# A minibinder against the loops and strands of an SMP-30-like domain

The target is an SMP-30/Gluconolactonase/LRE-like region domain-containing protein from Aspergillaceae: MANGGINYGPDYILFCAQGSMAARSGLYRMSRAAPYETELLKGDFFSRPFNSVNDVVVHADGSVWFTDPSYGFEQGYRPPPCLPNQVYRWCPGTGSIRAMADGFGKPNGICFSPGEEVVYVTDTDRVRGDGTVDDRRVSSIYAFDVCVCHGEPFLANRRLFAMAERGIPDGIKCDLEGNVYSGCGDGMGRSGR

The starting binder has 63 residues: MKITRDDKVDLSDEELLDVVNNGLMILHDFLGIDPDDVDVDVIYDERRIYKFRYEDDVLEIYV

Predicted structure:
């Protein structure tokens, strides 16, 4: 199953494919013109296949940040996970990949603040893959500062930005003024930087 | 819809259908193409690069 595409140069879109039992989950590109050539660009973390990649955003530096929750396995369309549920950063130009954050139940939506000094990541663990709800599980938006040390980015100051009162924060967007919006049914129009 | 496979493709019938359905779903989601209107060729790729092409109502899947 594929989640929405984003521009990837003039000739391609980049998208997350959640995958299937036989088809790899990962980051794919599709040509904008016939024959719509579509290719897996990144499907593993050092030979360990991704679980079921869910959301993606491209940083101004060209790096690709994405979430990899285990919903595919829990919903019965992916094999058992080979990786923890994490946020990754991938640099297509160098091939470098790093896990940027852990400690999630189900990392789902991801977006940057304007200026890309903050990254927001949603966690939808409250809703299990079978559709059942467990109120003791996370349903939250986390914020991280994007810092650079010796030319390498890392995430700092993880904080609970918001907890959804009802539902789950499935997707997330940040507008040019820094307001954070999520499609969780709680209608959070929040000012954040 | 007609599905063909290269003789060298070493997938079970279940794996083949899984790969085909995945490709058709991507075409539908991004290009709005009705799966019923698509013929599928599953082609052996010695480089093992997973990719597709779609043209003239044919989805080529390389495995």
């Amino acid at each position: 199953m594929a989640n929405g595409g984003i521009n990837y140069g003039p000739d391609y879109i980049l998208f997350c494919a959640q995958g299937s039992m036989a088809a790899r989950s990962g980051l794919y590109r599709m040509s904008r013109a016939a024959p719509y050539e579509t290719e897996l660009l990144k499907g593993d973390f050092f030979s360990r296949p991704f679980n079921s990649v869910n959301d993606v955003v491209v940083h101004a530096d060209g790096s690709v940040w994405f979430t990899d929750p285990s919903y595919g396995f829990e919903q019965g369309y992916r094999p058992p996970p080979c990786l923890p549920n994490q946020v990754y950063r991938w640099c297509p130009g160098t091939g470098s990949i790093r896990a940027m954050a852990d400690g999630f139940g189900k990392p789902n939506g991801i977006c940057f603040s304007p200026g890309e000094e903050v990254v927001y990541v949603t966690d939808t663990d409250r809703v299990r893959g079978d559709g059942t709800v467990d109120d003791r599980r996370v349903s939250s938006i986390y914020a991280f500062d994007v810092c650079v040390c010796h030319g390498e980015p890392f995430l700092a100051n993880r904080r609970l930005f918001a907890m959804a009162e009802r539902g789950i924060p499935d997707g997330i967007k940040c507008d040019l003024e820094g307001n954070v919006y999520s499609g969780c049914g709680d209608g959070m129009g929040r000012s954040g930087r | 819809m007609k599905i063909t496979r290269d003789d060298k493709v070493d997938l079970s019938d279940e794996e083949l259908l899984d790969v085909v359905n995945n490709g058709l779903m991507i075409l539908h989601d991004f290009l709005g193409i009705d799966p019923d209107d698509v013929d599928v060729d599953v082609i052996y790729d010695e480089r093992r690069i997973y990719k597709f092409r779609y043209e003239d109502d044919v989805l080529e899947i390389y495995v």

The binder's first helix lies against the target's Ser20–Ala23 loop and reaches a largely hydrophobic patch around target Ile13, Phe15 and Met30. Its third strand and the preceding loop run alongside target Pro35–Leu40, pairing through backbone hydrogen bonds. All the complexes here are computational models, and every binding outcome is a prediction drawn from them rather than a measurement.

Each candidate makes a substitution in the working design, the best binder so far, and is compared with it.

## The N-terminus, helix and strand pairing

M1P replaces the binder's first residue, a loop methionine with no steady hold on the target. Predicted binding is much weaker. Proline makes no steady contact either, but the pose shifts, and binder Asp18 loses its packing on target Met21 and Ala22 and its hydrogen bond to the Ala22 backbone. Local contacts do not explain why the binder moves.

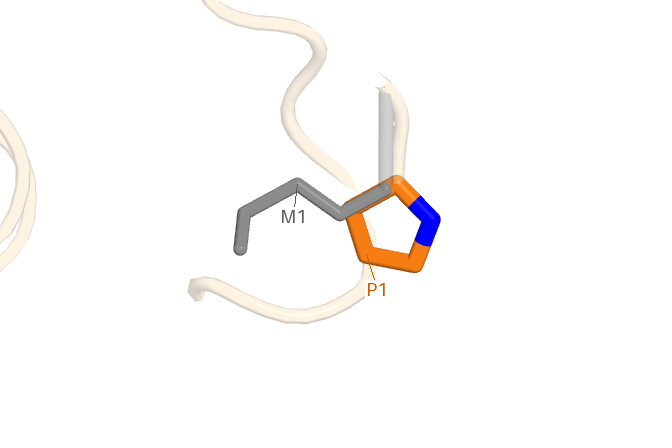
M1P, with the old binder laid onto the new pose, the old side chain gray and the new orange; target residues, blue elsewhere, are too distant to be drawn. In every panel, a dashed line is a polar contact in that particular model; the discussion ignores those that don't recur across predictions.

D18S changes that helical aspartate, which hydrogen-bonds to target Ser20 and to the backbone of Met21 and Ala22 while packing against the latter pair. The candidate scores far below the working design, and the model cannot place it with confidence. A carboxylate is well suited to accepting hydrogen bonds from a loop's amides, and a short, neutral serine probably cannot stand in.

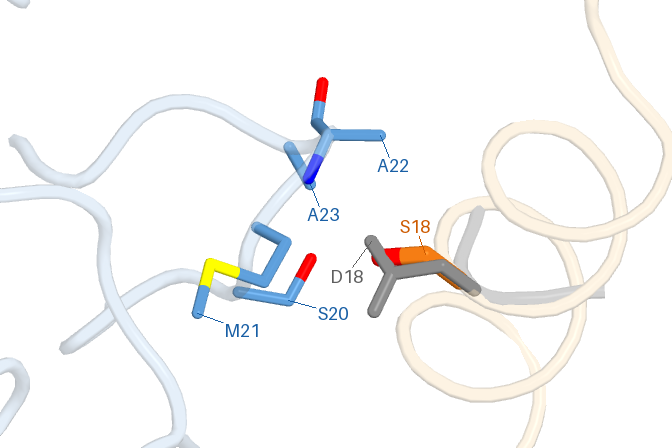
D18S, laid onto the earlier pose, beside target Ser20, Met21, Ala22 and Ala23.

Y50F removes the hydroxyl from a binder loop tyrosine that rests on target Ala23 and Tyr28 and pairs its backbone with Leu40. Predicted affinity is about the same. Phenylalanine loses Ala23 but keeps Tyr28 and the backbone bond, suggesting that the hydroxyl adds little.

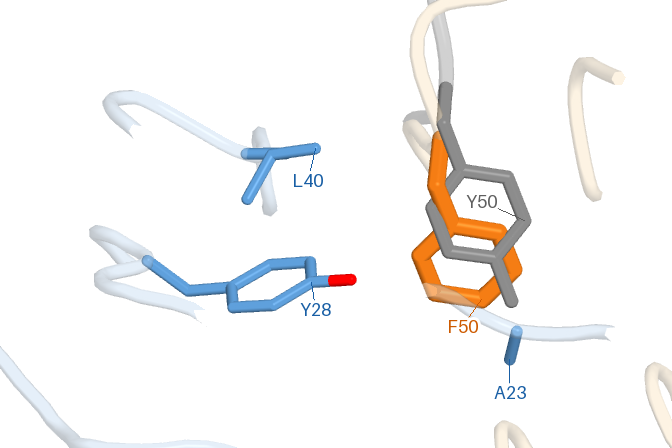
Y50F with target Ala23, Tyr28 and Leu40.

D18E lengthens the binder aspartate that grips target Ser20–Ala22 by a methylene. This is expected to reduce affinity sharply, and no reliable pose emerges. Charge alone is evidently not enough. Taken with serine, the result suggests that the loop needs a carboxylate at aspartate's particular reach.

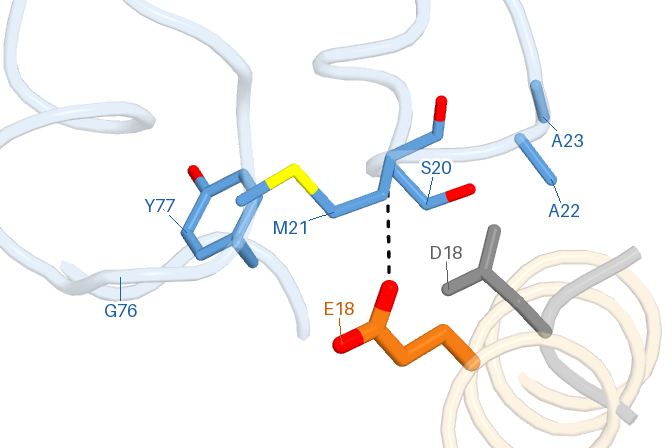
D18E with target Ser20–Ala23, Gly76 and Tyr77.

F52N alters a binder strand residue that packs against target Thr38 and pairs with its backbone. The prediction is essentially unchanged. Asparagine keeps the backbone bond and gives up the packing, so the ring seems dispensable. The starting sequence remains the working design.

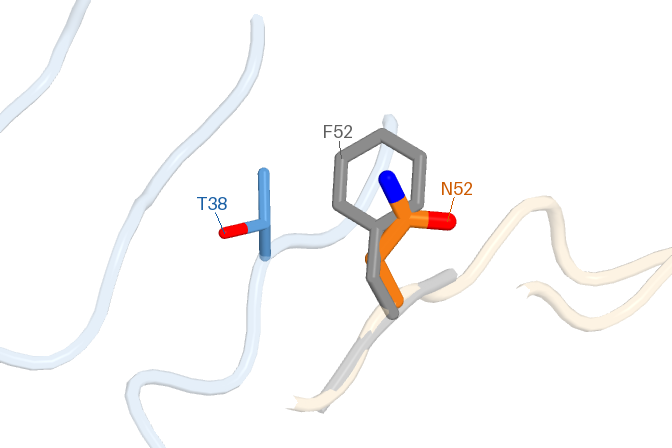
F52N beside target Thr38.

K51R exchanges the neighboring binder lysine, which lies against target Glu39, for arginine. It comes out ahead in the prediction and is carried forward. Arginine itself only grazes target Thr38. Around it, binder Ile49 gains packing on Leu40 and Phe52 adds a backbone hydrogen bond to Thr38, while Tyr50 loses its pairing with Leu40. With no new salt bridge to credit, the benefit may lie in how the strand settles.

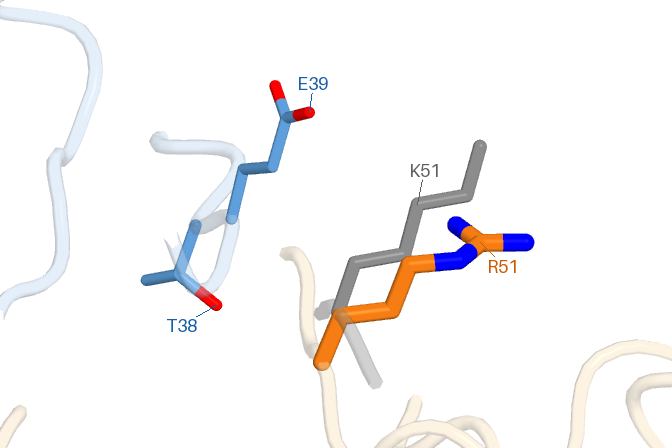
K51R with target Thr38 and Glu39.

## The middle of the helix and the strand opposite Thr38

N22Q extends a helical binder asparagine that packs against target Ala23. The substitution is predicted to destabilize the complex severely. The pose shifts, leaving glutamine only brushing target Cys16, Ala17 and Gln18. Binder Asp18 loses its hydrogen bonds to Ser20 and the Met21 backbone, and binder Phe30 leaves Ala2. A longer polar side chain may fit poorly here and displace the helix.

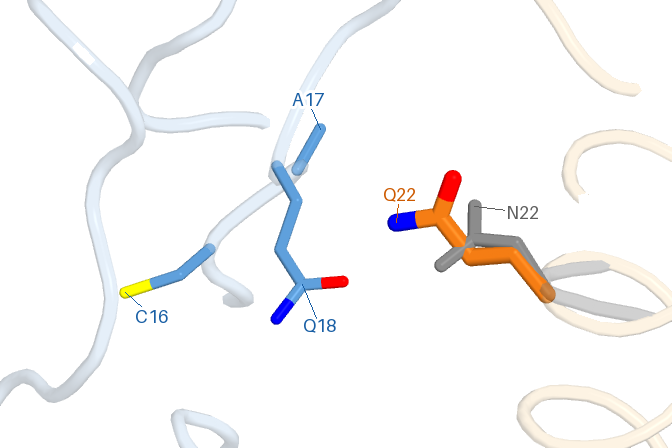
N22Q, with the old binder laid onto the new pose, near target Cys16, Ala17 and Gln18.

F52M puts a flexible hydrophobic chain in place of the binder ring lying on target Thr38. It scores level with the working design. Methionine preserves both the packing and the backbone hydrogen bonds, again suggesting that aromaticity is unnecessary.

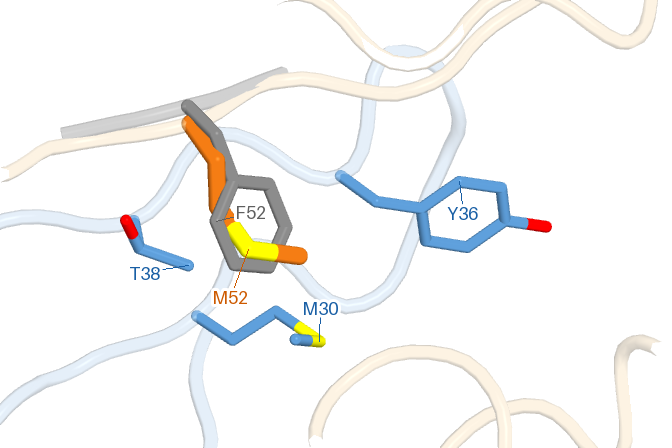
F52M with target Met30, Tyr36 and Thr38.

F52Q replaces the same phenylalanine, packed and paired with target Thr38, with a long amide. Predicted binding is stronger, and Gln52 joins Arg51 in the working design. Glutamine keeps the pairing and packing, though not the extra backbone bond. Binder Tyr50 regains its bond to Leu40 and trades Ala23 for Tyr28, Glu15 packs on Ala22, and Tyr54 leaves Tyr36. Glutamine may suit threonine by combining polarity with more reach than asparagine, though the gain could equally come from these neighboring adjustments.

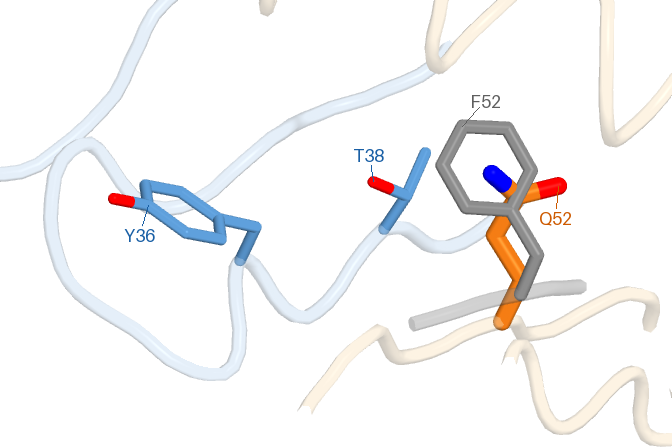
F52Q with target Tyr36 and Thr38.

N22F places an aromatic ring where the binder's asparagine touches target Ala23. This is expected to enhance affinity, and the working design takes it up. Phenylalanine packs against target Ala17, Gly19, Ser20, Ala23 and Tyr28. The small residues there apparently leave a hollow that a flat, nonpolar ring can fill. Since glutamine fared so poorly, shape and hydrophobicity probably matter more than added length.

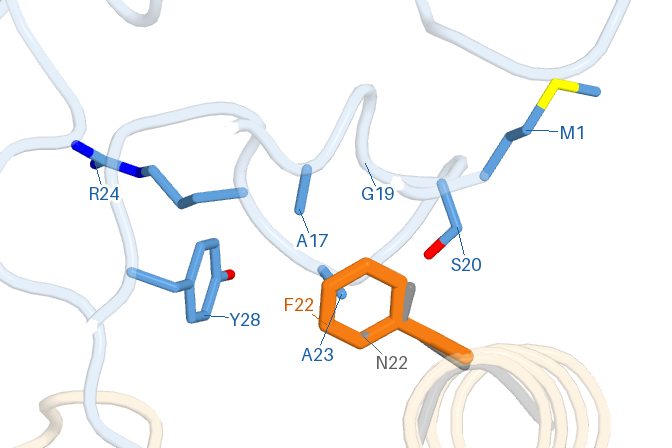
N22F among target Ala17, Gly19, Ser20, Ala23 and Tyr28.

## The hydrophobic patch and the rim

F30V shrinks the binder phenylalanine that spans target Ala2, Gly4, Ile13, Phe15 and Met30. Predicted affinity holds steady. Valine retains only Phe15 and Met30, but binder Asp29 now packs on Ala2 and hydrogen-bonds to its backbone, and binder Leu31 reaches target Met30. These neighbors may compensate for the smaller side chain.

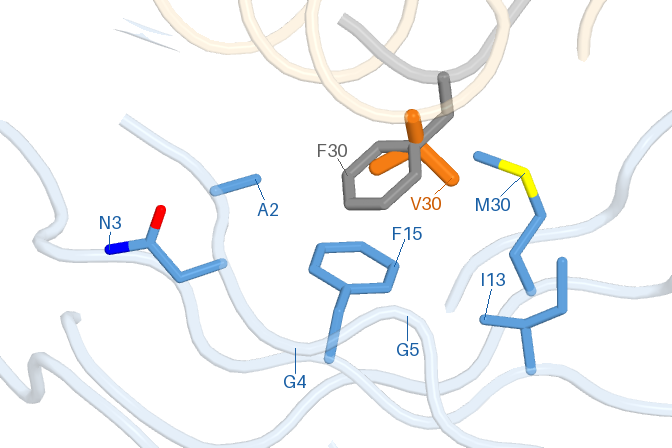
F30V with target Ala2, Gly4, Ile13, Phe15 and Met30.

R53Y removes a binder strand arginine that packs on target Pro35 and Glu37 and forms a salt bridge with the latter. The candidate comes out neither ahead nor behind in the prediction. Tyrosine keeps the packing and hydrogen-bonds to Glu37, so a neutral donor seems adequate. A separate salt bridge, from binder Arg47 to target Glu39, also disappears without evident cost.

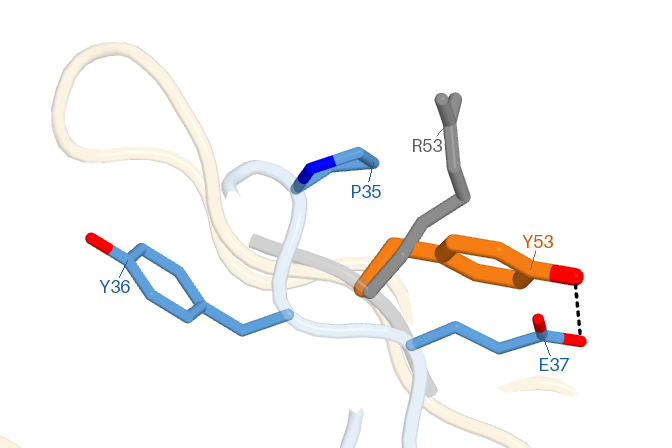
R53Y with target Pro35, Tyr36 and Glu37.

Y50F returns in the current background, where the binder tyrosine lies on target Tyr28 and pairs with Leu40. Predicted binding is again comparable. Both interactions survive, and binder Ile26 picks up Thr38. The ring and backbone appear to do the work at this position.

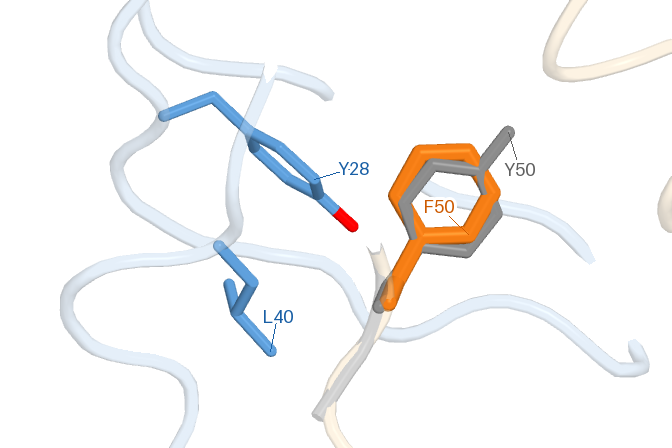
Y50F with target Tyr28 and Leu40.

I49Y enlarges a binder loop isoleucine that only skims target Glu39 and Leu40. It scores on a par with the working design. Tyrosine packs on Leu40 and hydrogen-bonds to target Asp44, while binder Arg47 loses its salt bridge. A hydrogen bond at the rim may gain little over the bonds to water that it replaces.

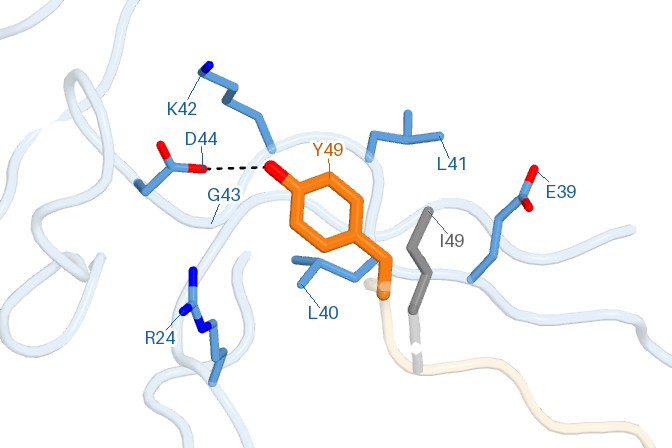
I49Y with target Glu39, Leu40 and Asp44.

F30M offers methionine in place of the binder ring covering the patch around target Phe15. The predicted stability of the complex is much the same. Methionine touches target Ala2, Phe15 and Met30 but misses Gly4 and Ile13. As with valine, binder Asp29 bonds to the Ala2 backbone and Leu31 reaches target Met30, so the patch seems to accept hydrophobic groups of several shapes.

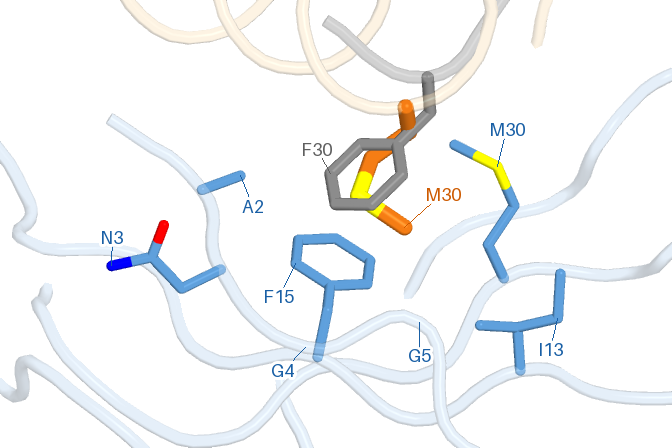
F30M with target Ala2, Gly4, Ile13, Phe15 and Met30.

I49M swaps the binder isoleucine lightly touching target Glu39 and Leu40 for an unbranched chain. No real change in affinity is expected. Methionine packs on Leu40, and the Arg47 salt bridge is again absent. As with tyrosine, closer contact here brings no net benefit.

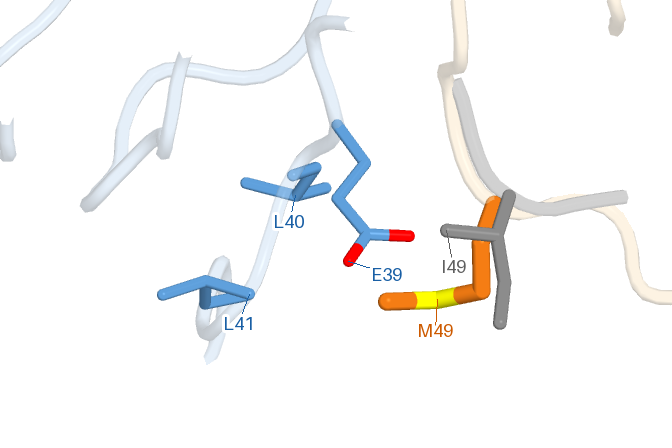
I49M with target Glu39, Leu40 and Leu41.

V19L enlarges a helical binder valine resting on target Ala22. The prediction stays about even. Leucine reaches Ala23 as well, and binder Arg51 forms a salt bridge with Glu37. However, binder Glu15 leaves Ala22, Arg53 no longer packs on Glu37, and Arg47 loses Glu39, so gains and losses may cancel.

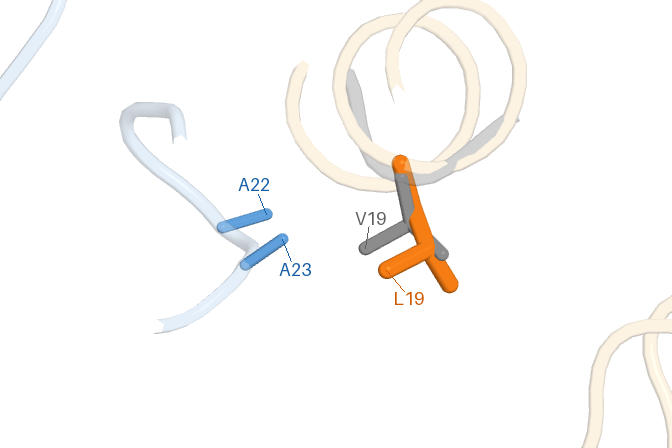
V19L with target Ala22 and Ala23.

Q52H replaces the binder glutamine that packs and pairs with target Thr38. Predicted binding is similar, and glutamine stays. Histidine keeps both interactions and adds a hydrogen bond to Thr38, while the Arg47 salt bridge is lost. This position evidently accommodates more than one sizeable polar side chain.

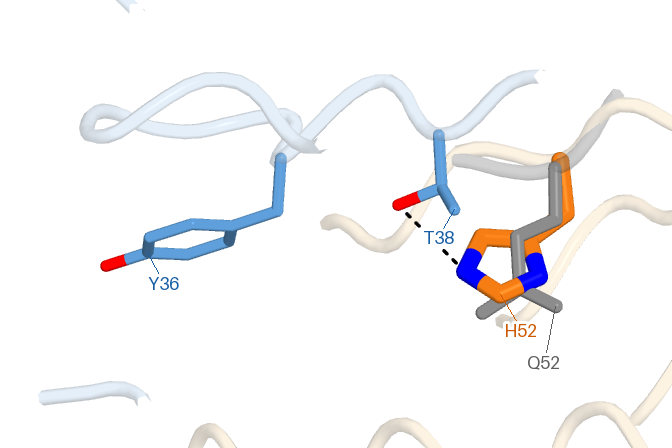
Q52H with target Tyr36 and Thr38.

## The assembled interface

The best design is N22F/K51R/F52Q: MKITRDDKVDLSDEELLDVVNFGLMILHDFLGIDPDDVDVDVIYDERRIYRQRYEDDVLEIYV

Its predicted binding is far stronger than that of the starting binder, and its interface is modeled with confidence.

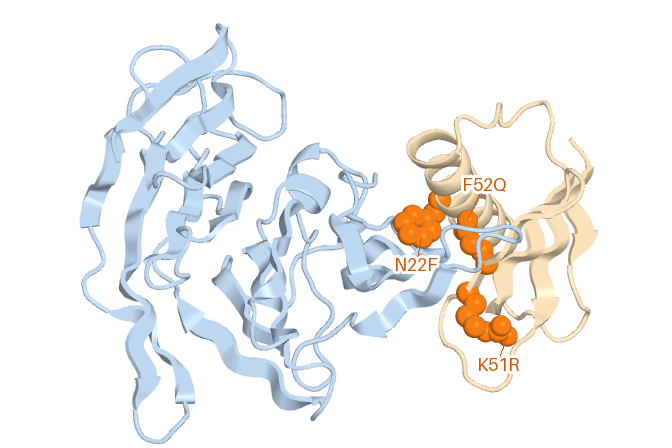
The final complex, with the target pale blue, the binder pale orange and the side chains that differ from the start as orange spheres.

The predictions favor a helix anchored at the target's Ser20–Ala23 loop. Binder position 18 needs aspartate to hydrogen-bond with that loop, and position 22 does best with phenylalanine, lying among target Ala17, Gly19, Ala23 and Tyr28. Farther along, binder position 30 covers target Phe15 and Met30 about equally well with phenylalanine, methionine or valine.

Along the strand, the models favor keeping the backbone pairing with target Pro35, Thr38 and Leu40. They prefer arginine to lysine at binder position 51, and glutamine at 52, with histidine comparable. Either tyrosine or phenylalanine serves at 50, and either arginine or tyrosine at 53. Extra contacts from positions 19 and 49 bring no predicted gain, and the salt bridges to target Glu37 and Glu39 appear replaceable or optional.

The predictions argue against serine or glutamate at binder position 18, glutamine at 22, and proline at the N-terminus. Each of these either loosens the aspartate's hold on the target loop or leaves the binder without a dependable pose.